# Mutating a nanobody against a bacterial Trm112 family protein

The target is a bacterial Trm112 family protein.

Target sequence: MPTVAPDLVEILICPETKQPVRLMNAAELSRLNERIRGGALRNRGGGEVKQELAEALVREDGRVAYPVDDGIPVMLVEESIELG

Starting nanobody, numbered sequentially: EVQLVESGGRLVRTGGSLRLSCAASGYTFDDAVMGWFRQAPGKEREVVAAIRVYDGRTWYADSVKGRFTISRDNAKNTVYLQMNSLKPEDTAVYYCARLGGYGDDSDYGGKWAYWGQGTQVTVSS

Structure prediction before any mutation:
């Protein structure tokens, strides 16, 4: 599966707040995927998050994550996940 | 309604040049990060270039650095990809996409509404 280039992430910004984003590290992603496997996680649009993520971006403030789909960032507020 | 329309793809010879255009309607680019990705038959999608529209900062994949240039015209709400020194390996359908930035997702009807239909670039030897 393709992965998002780290230097591409350096120019991305949150569509909601315009804050920078960064790649989730392995520990953060593992914790997010545990929540996904737990079956109770909904994104900001109310949709159930069913698939574990191979990559995700986290907003500078740590409050929101955006999925990456086959190396392509999905920078949509309704697809984003609040990180509690 | 948001629409992205790519144009400019055609058949060119190895070493040739081509300029792709991406026009948006239904929103302005002001806070967007716009990009181009490509997909060749049997290959995975590859983001090749991106531009942060408000300040002009660019990014390029290693496979196209020095050959491709992304640019914008904010007055026309259009992003361009200038492709020089084309190689057969550049043959693909090229898509314009919104990769980040401003937007209320409820107005766009869901994910992937931010891709155009693509424009075919074919580079012959």
């Amino acid at each position: 599966m393709p992965t998002v280039a780290p230097d591409l992430v350096e120019i991305l910004i949150c569509p909601e707040t315009k804050q920078p984003v960064r790649l989730m590290n392995a520990a953060e992603l593992s914790r997010l995927n545990e929540r996904i496997r737990g079956g109770a996680l909904r994104n900001r649009g109310g949709g159930e998050v069913k698939q574990e993520l191979a990559e995700a971006l986290v907003r500078e403030d740590g409050r929101v994550a955006y999925p990456v789909d086959d190396g392509i960032p999905v920078m949509l507020v309704e697809e984003s996940i609040e990180l509690g | 309604e948001v629409q992205l329309v790519e144009s400019g793809g055609r058949l060119v010879r190895t070493g040739g040049s081509l300029r792709l255009s991406c026009a948006a309607s239904g929103y302005t680019f002001d806070d967007a990060v716009m990009g181009w990705f490509r997909q060749a038959p049997g290959k995975e999608r590859e983001v090749v270039a991106a531009i942060r529209v408000y300040d002009g900062r660019t990014w390029y994949a290693d496979s196209v650095k020095g050959r491709f240039t992304i640019s914008r015209d904010n007055a026309k709400n259009t992003v361009y990809l200038q492709m020089n020194s084309l190689k057969p390996e550049d043959t693909a359908v090229y898509y314009c996409a919104r990769l980040g930035g401003y937007g209320d997702d409820s107005d766009y009807g869901g994910k992937w509404a931010y891709w155009g239909q693509g424009t075919q670039v074919t580079v012959s030897s």

Every structure and binding effect here is a computed prediction, not a measurement.

## R57→K

Swapping R57 for lysine in the nanobody's CDR2 leaves predicted binding about the same. Both long, positive side chains rest against the target's I11, which may explain the tie. The starting design remains the current lead.

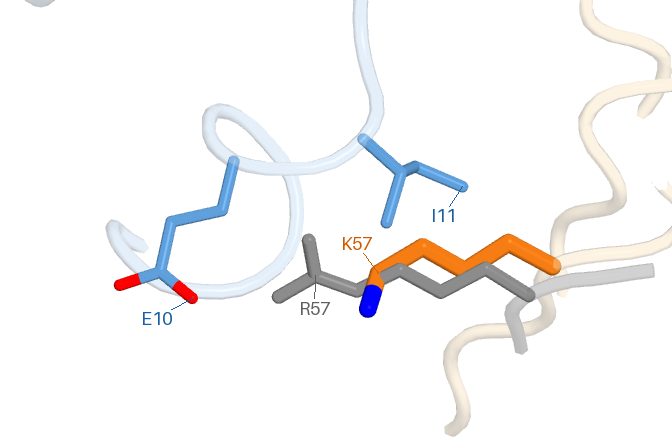
R57→K beside target E10 and I11, with the old side chain gray, the new one orange and target residues blue. In every panel, a dashed line is a polar contact in that particular model; the text goes by what most predictions agree on, which may be fewer bonds.

## D105→G and W112→F

Together, the CDR3 mutations D105→G and W112→F have a neutral predicted effect. D105 hydrogen-bonds to the backbone of target V77, and W112 leans on target I72. Neither replacement holds a steady contact, though the binder's Y54 now meets target I13. The lost contacts seem dispensable or offset, and the lead is unchanged.

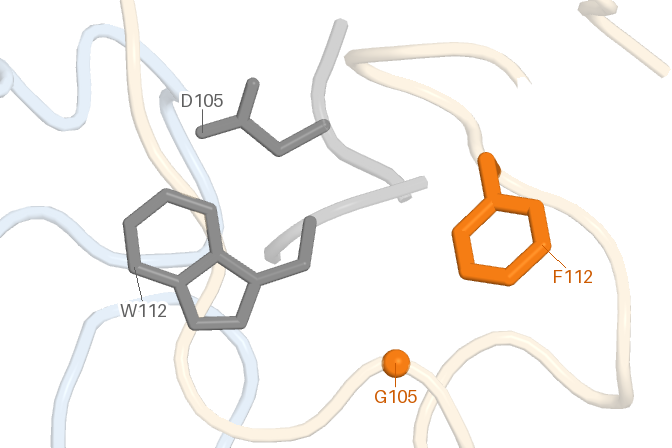
D105→G and W112→F, with the old binder overlaid on the new pose.

## G100→Y and G110→A

The CDR3 mutant carrying G100→Y and G110→A scores below the current lead. G100 grazes target I13 and M75, while G110 has no lasting contact. The mutant cannot be placed reliably on the target. The loop may need glycine's small size or flexibility at either position, and both glycines stay.

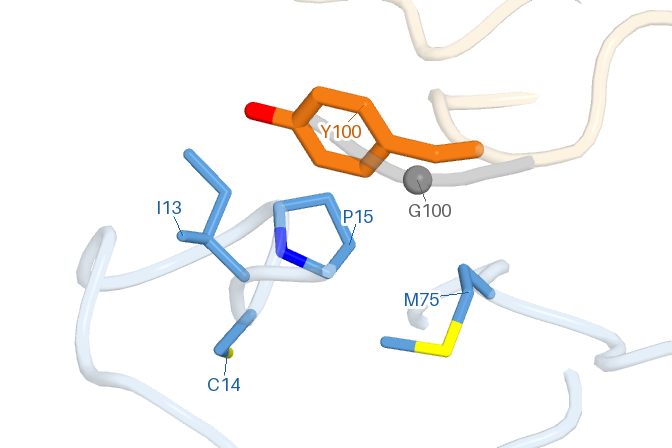
G100→Y with target I13, C14, P15 and M75.

## V33→W

In CDR1, V33→W is predicted to weaken binding greatly. Valine nestles against the target's hydrophobic I11 and L12, whereas the tryptophan mutant has no convincing bound arrangement. Tryptophan is hydrophobic too, so its bulk is the likely problem.

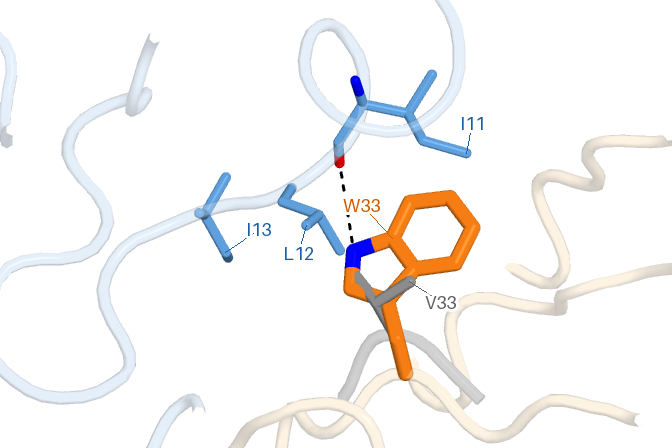
V33→W next to target I11, L12 and I13.

## G103→R and D104→R

With G103→R and D104→R in CDR3, the modelled interaction gets stronger. Before, G103 only brushes target P15 and D104 has no steady partner. Now R103 lies against target E78, while R104 contacts target L76 and forms a salt bridge with E79.

Trading a negative charge for two positive ones plausibly suits this acidic helix, though the two contributions cannot be separated. This mutant becomes the current lead.

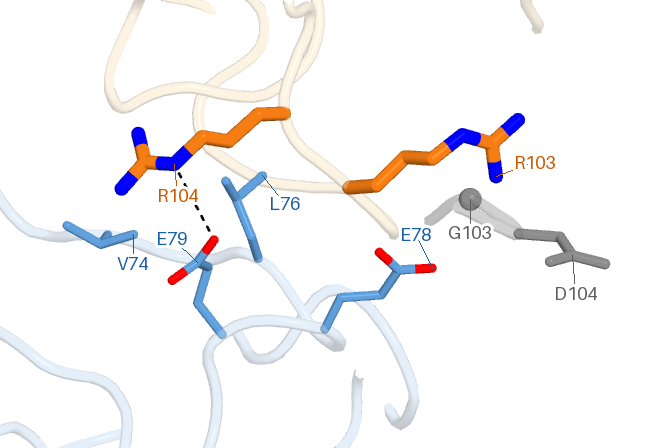
G103→R and D104→R near target V74, L76, E78 and E79, with the old binder overlaid on the new pose.

## L99→F

The predicted effect of L99→F in CDR3 is positive. Leucine only skims target L12 and M75, but phenylalanine settles against L8, L12 and P73. The binder's framework residue V47 also gains contact with target L8. The larger, flat ring seems to fill a hydrophobic space that leucine leaves partly empty, and F99 joins the lead.

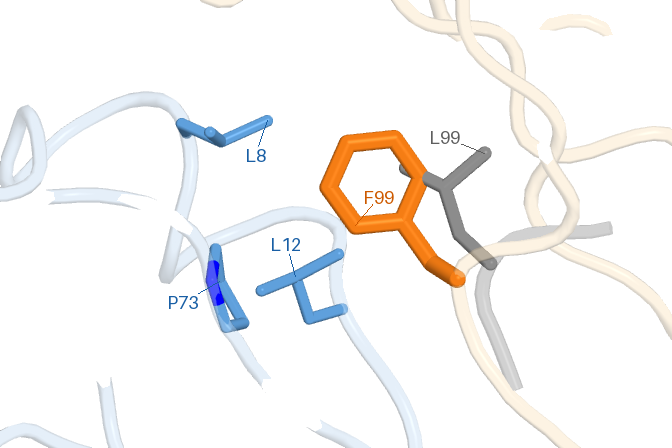
L99→F among target L8, L12 and P73.

## R52→D and W112→E

Combining R52→D in CDR2 with W112→E in CDR3 outperforms the current lead in silico. Both positions actually lose contacts. R52 touches target I11 and hydrogen-bonds to its backbone, whereas D52 hardly reaches I11 and I13. W112 rests on target D69 and I72, whereas E112 has no steady partner.

The gain may come from an accompanying shift in pose. The binder's R57 trades a salt bridge with target E10 for hydrogen bonds to the backbone of E10 and I11, and the binder's F99 forms a backbone-to-backbone hydrogen bond with target M75. These may outweigh the losses, which include the salt bridge from binder D31 to target K18. Both mutations carry forward.

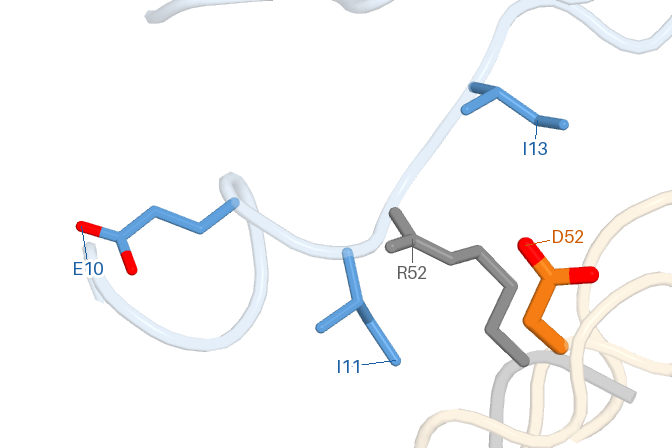
R52→D beside target E10, I11 and I13.

## R57→I and R103→I

Introducing R57→I in CDR2 and R103→I in CDR3 makes the modelled interaction much weaker. Isoleucine's side chain cannot reproduce R57's hydrogen bonds to target E10 and I11, or the salt bridge that R103 makes with target E79 in the current lead. The pose shifts, and the binder's F99 loses its backbone bond to target M75. Losing either arginine could be responsible, and both stay.

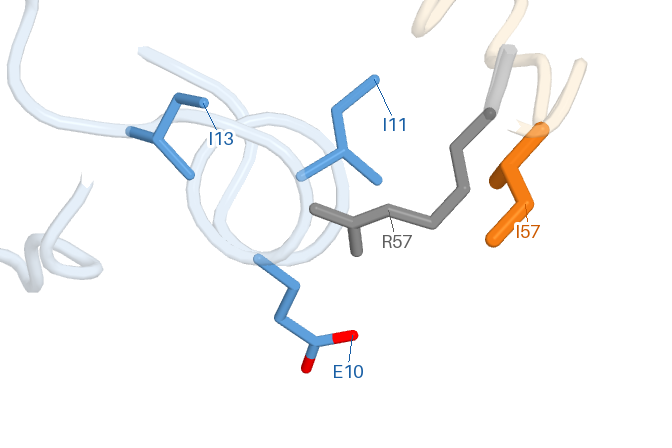
R57→I near target E10, I11 and I13.

## F99→W and D107→G

The CDR3 pair F99→W and D107→G scores far below the current lead. Tryptophan keeps contact with target P73 and M75 but leaves L8 and L12 for I72, and it hydrogen-bonds to the backbone of P73 rather than M75. The binder shifts, costing R57 its hydrogen bonds.

An oversized ring is a plausible cause. Position 107 has no steady target contact either way, although glycine there could loosen the loop.

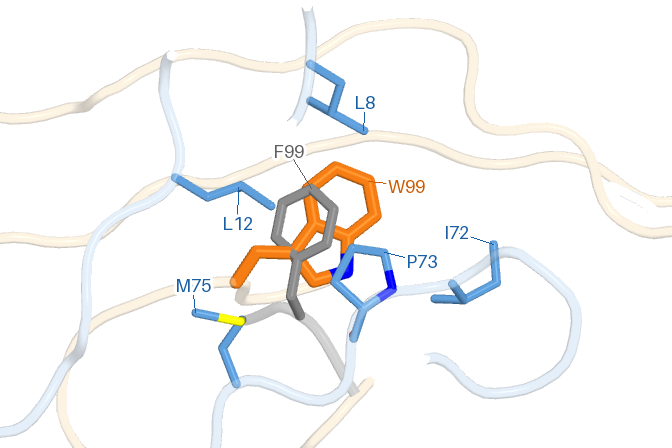
F99→W among target L8, L12, I72, P73 and M75.

## T58→S and G101→L

T58→S in CDR2 plus G101→L in CDR3 has a strongly negative predicted effect. Locally, little changes: serine loses a faint contact with target I11, and leucine, like glycine, merely grazes target L76. The backbone bond between binder F99 and target M75 disappears, hinting at an altered loop shape, but the contacts do not fully explain so large a drop.

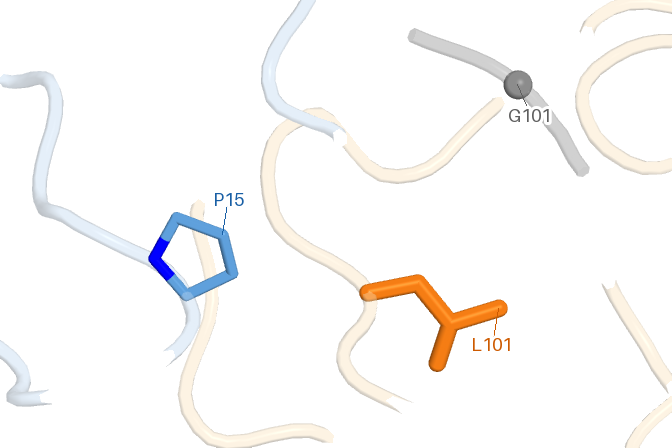
G101→L near target P15, with the old binder overlaid on the new pose.

## D30→S and F99→N

With D30→S in CDR1 and F99→N in CDR3, the nanobody underperforms badly in silico. Serine gives up only a marginal contact with target K18. Asparagine keeps target M75 but loses L8, L12, P73 and the backbone hydrogen bond, and the pose moves. A small polar side chain is probably a poor match for this greasy patch.

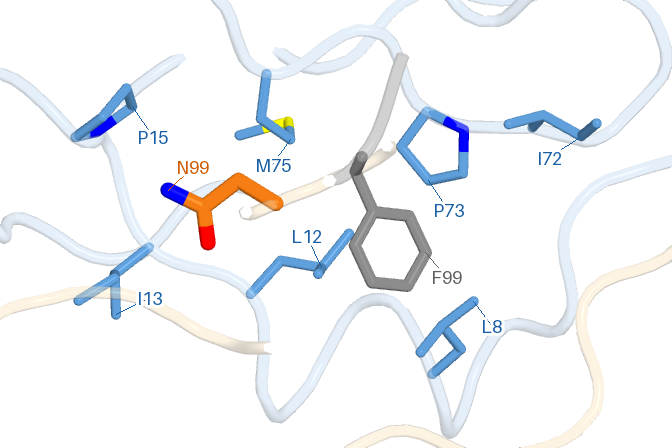
F99→N with target residues including L8, L12, P73 and M75.

## A50→E and D52→E

Two CDR2 mutations, A50→E and D52→E, are predicted to weaken binding sharply. In the lead, A50 lightly touches target L8 and I11, and D52 skims I11 and I13. No reliable complex emerges for the mutant. One possibility is that the longer, charged side chains are forced against a hydrophobic surface with nothing to balance their charge.

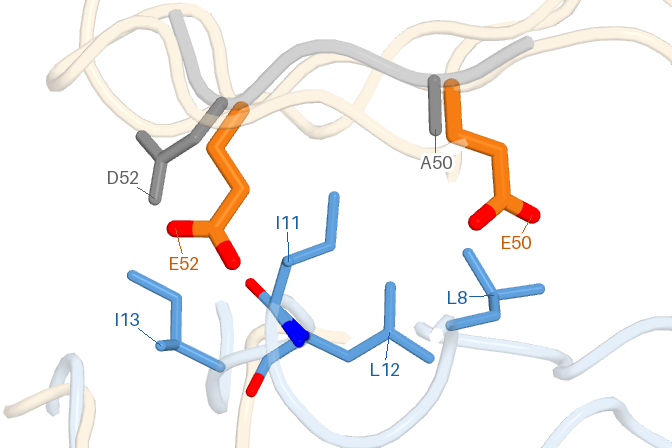
A50→E and D52→E near target L8, I11, L12 and I13, with the mutant overlaid on the earlier pose.

## T58→S and W59→M

The modelled interaction gets far weaker with T58→S and W59→M in CDR2. W59 spans target A5, D7, L8 and I11 and hydrogen-bonds to D7. Methionine reaches only D7 and L8, without that bond. As the binder shifts, its F99 slips off target L12 and P73.

Losing the broad ring probably hurts. However, T58→S again removes a light contact with target I11 and may share the blame.

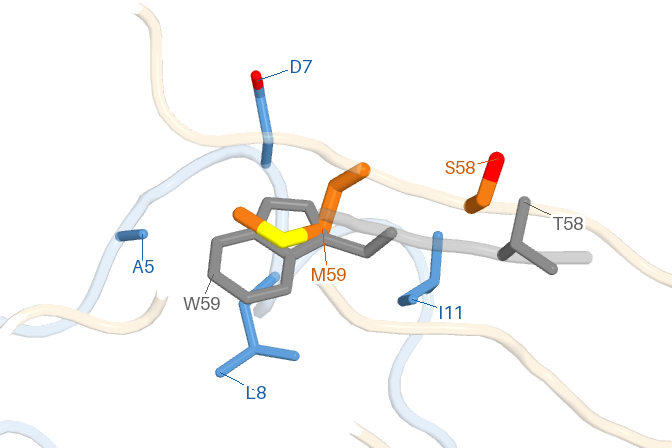
W59→M and T58→S beside target A5, D7, L8 and I11.

## D30→E and F99→K

Pairing D30→E in CDR1 with F99→K in CDR3 gives a large negative predicted effect. The mutant has no dependable pose from which to read contacts. D30→E conserves the charge near target K18, so suspicion falls on lysine, which puts a charge where phenylalanine meets the target's nonpolar L8, L12, P73 and M75.

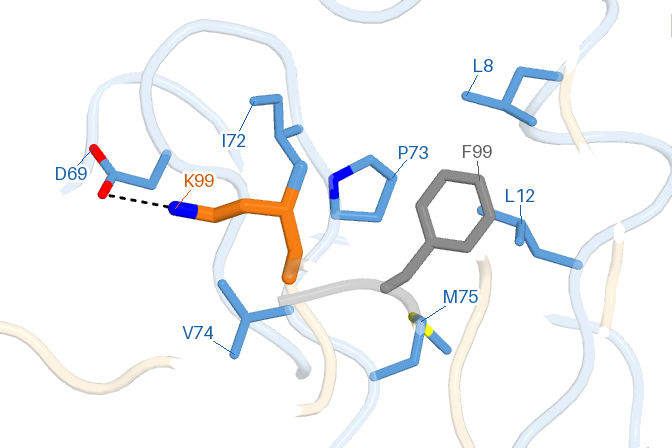
F99→K with target residues including L8, L12, P73 and M75.

## W59→V and F99→M

The mutant with W59→V in CDR2 and F99→M in CDR3 scores far below the current lead. Valine loses target A5 and the hydrogen bond to D7, while methionine loses target L12 and the backbone bond to M75. The shifted pose adds a salt bridge from binder R45 to target D70, apparently too little compensation. Both replacements are hydrophobic, suggesting that shape and hydrogen bonding matter as well.

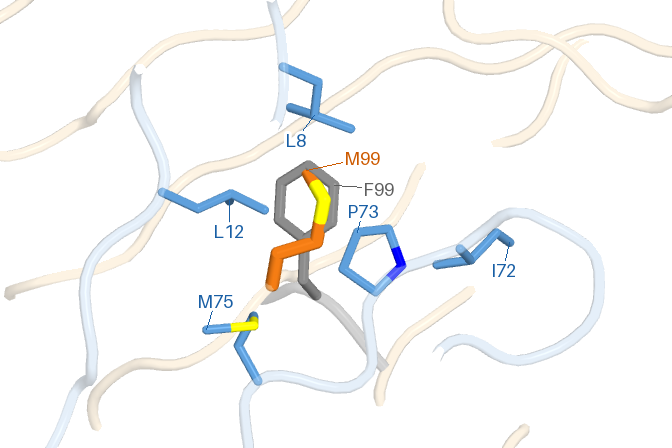
F99→M among target L8, L12, I72, P73 and M75.

## A50→Y and R57→S

In CDR2, A50→Y with R57→S underperforms by a wide margin in silico. How this mutant would sit on the target is uncertain. Tyrosine may crowd target L8 and I11, and serine is probably too short to replace R57's hydrogen bonds to the target backbone. The lead is unchanged.

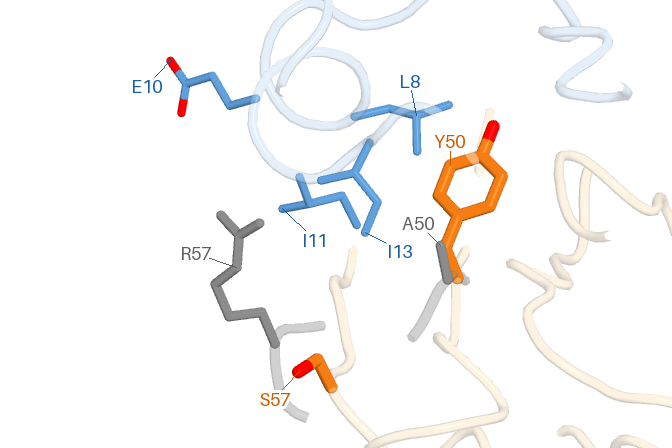
A50→Y and R57→S near target L8, E10, I11 and I13.

## What the predictions favor

The best design carries R52→D, L99→F, G103→R, D104→R and W112→E, and it scores far above the starting nanobody in silico.

Final sequence: EVQLVESGGRLVRTGGSLRLSCAASGYTFDDAVMGWFRQAPGKEREVVAAIDVYDGRTWYADSVKGRFTISRDNAKNTVYLQMNSLKPEDTAVYYCARFGGYRRDSDYGGKEAYWGQGTQVTVSS

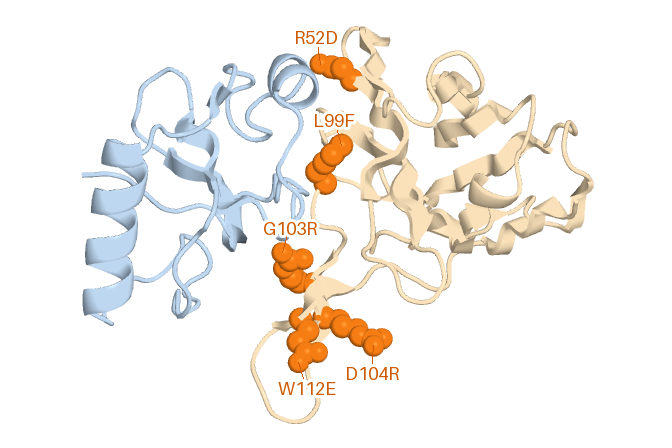
The final complex, with the target pale blue, the binder pale orange and side chains that differ from the start as orange spheres.

The predictions favor a hydrophobic center built on two aromatic binder residues. Phenylalanine at 99 covers target L8, L12, P73 and M75, while tryptophan at 59 lies along A5, D7, L8 and I11. The backbones of binder F99 and G100 pair with target M75 and P73, respectively, and the binder's framework residues F37, R45 and V47 gather around target I72.

Around that center, long positive side chains are favored. The binder's R57 hydrogen-bonds to the target backbone at E10 and I11, although lysine does about as well in the starting design. Arginines at 103 and 104, tested as a pair, suit the target's acidic E78 and E79.

The predictions argue against bulk at binder position 33. With less certainty, because the mutations come in pairs, they also favor keeping T58 and the small A50, G100 and G101, and avoiding a smaller side chain at 59 or an oversized, polar, charged or nonaromatic one at 99.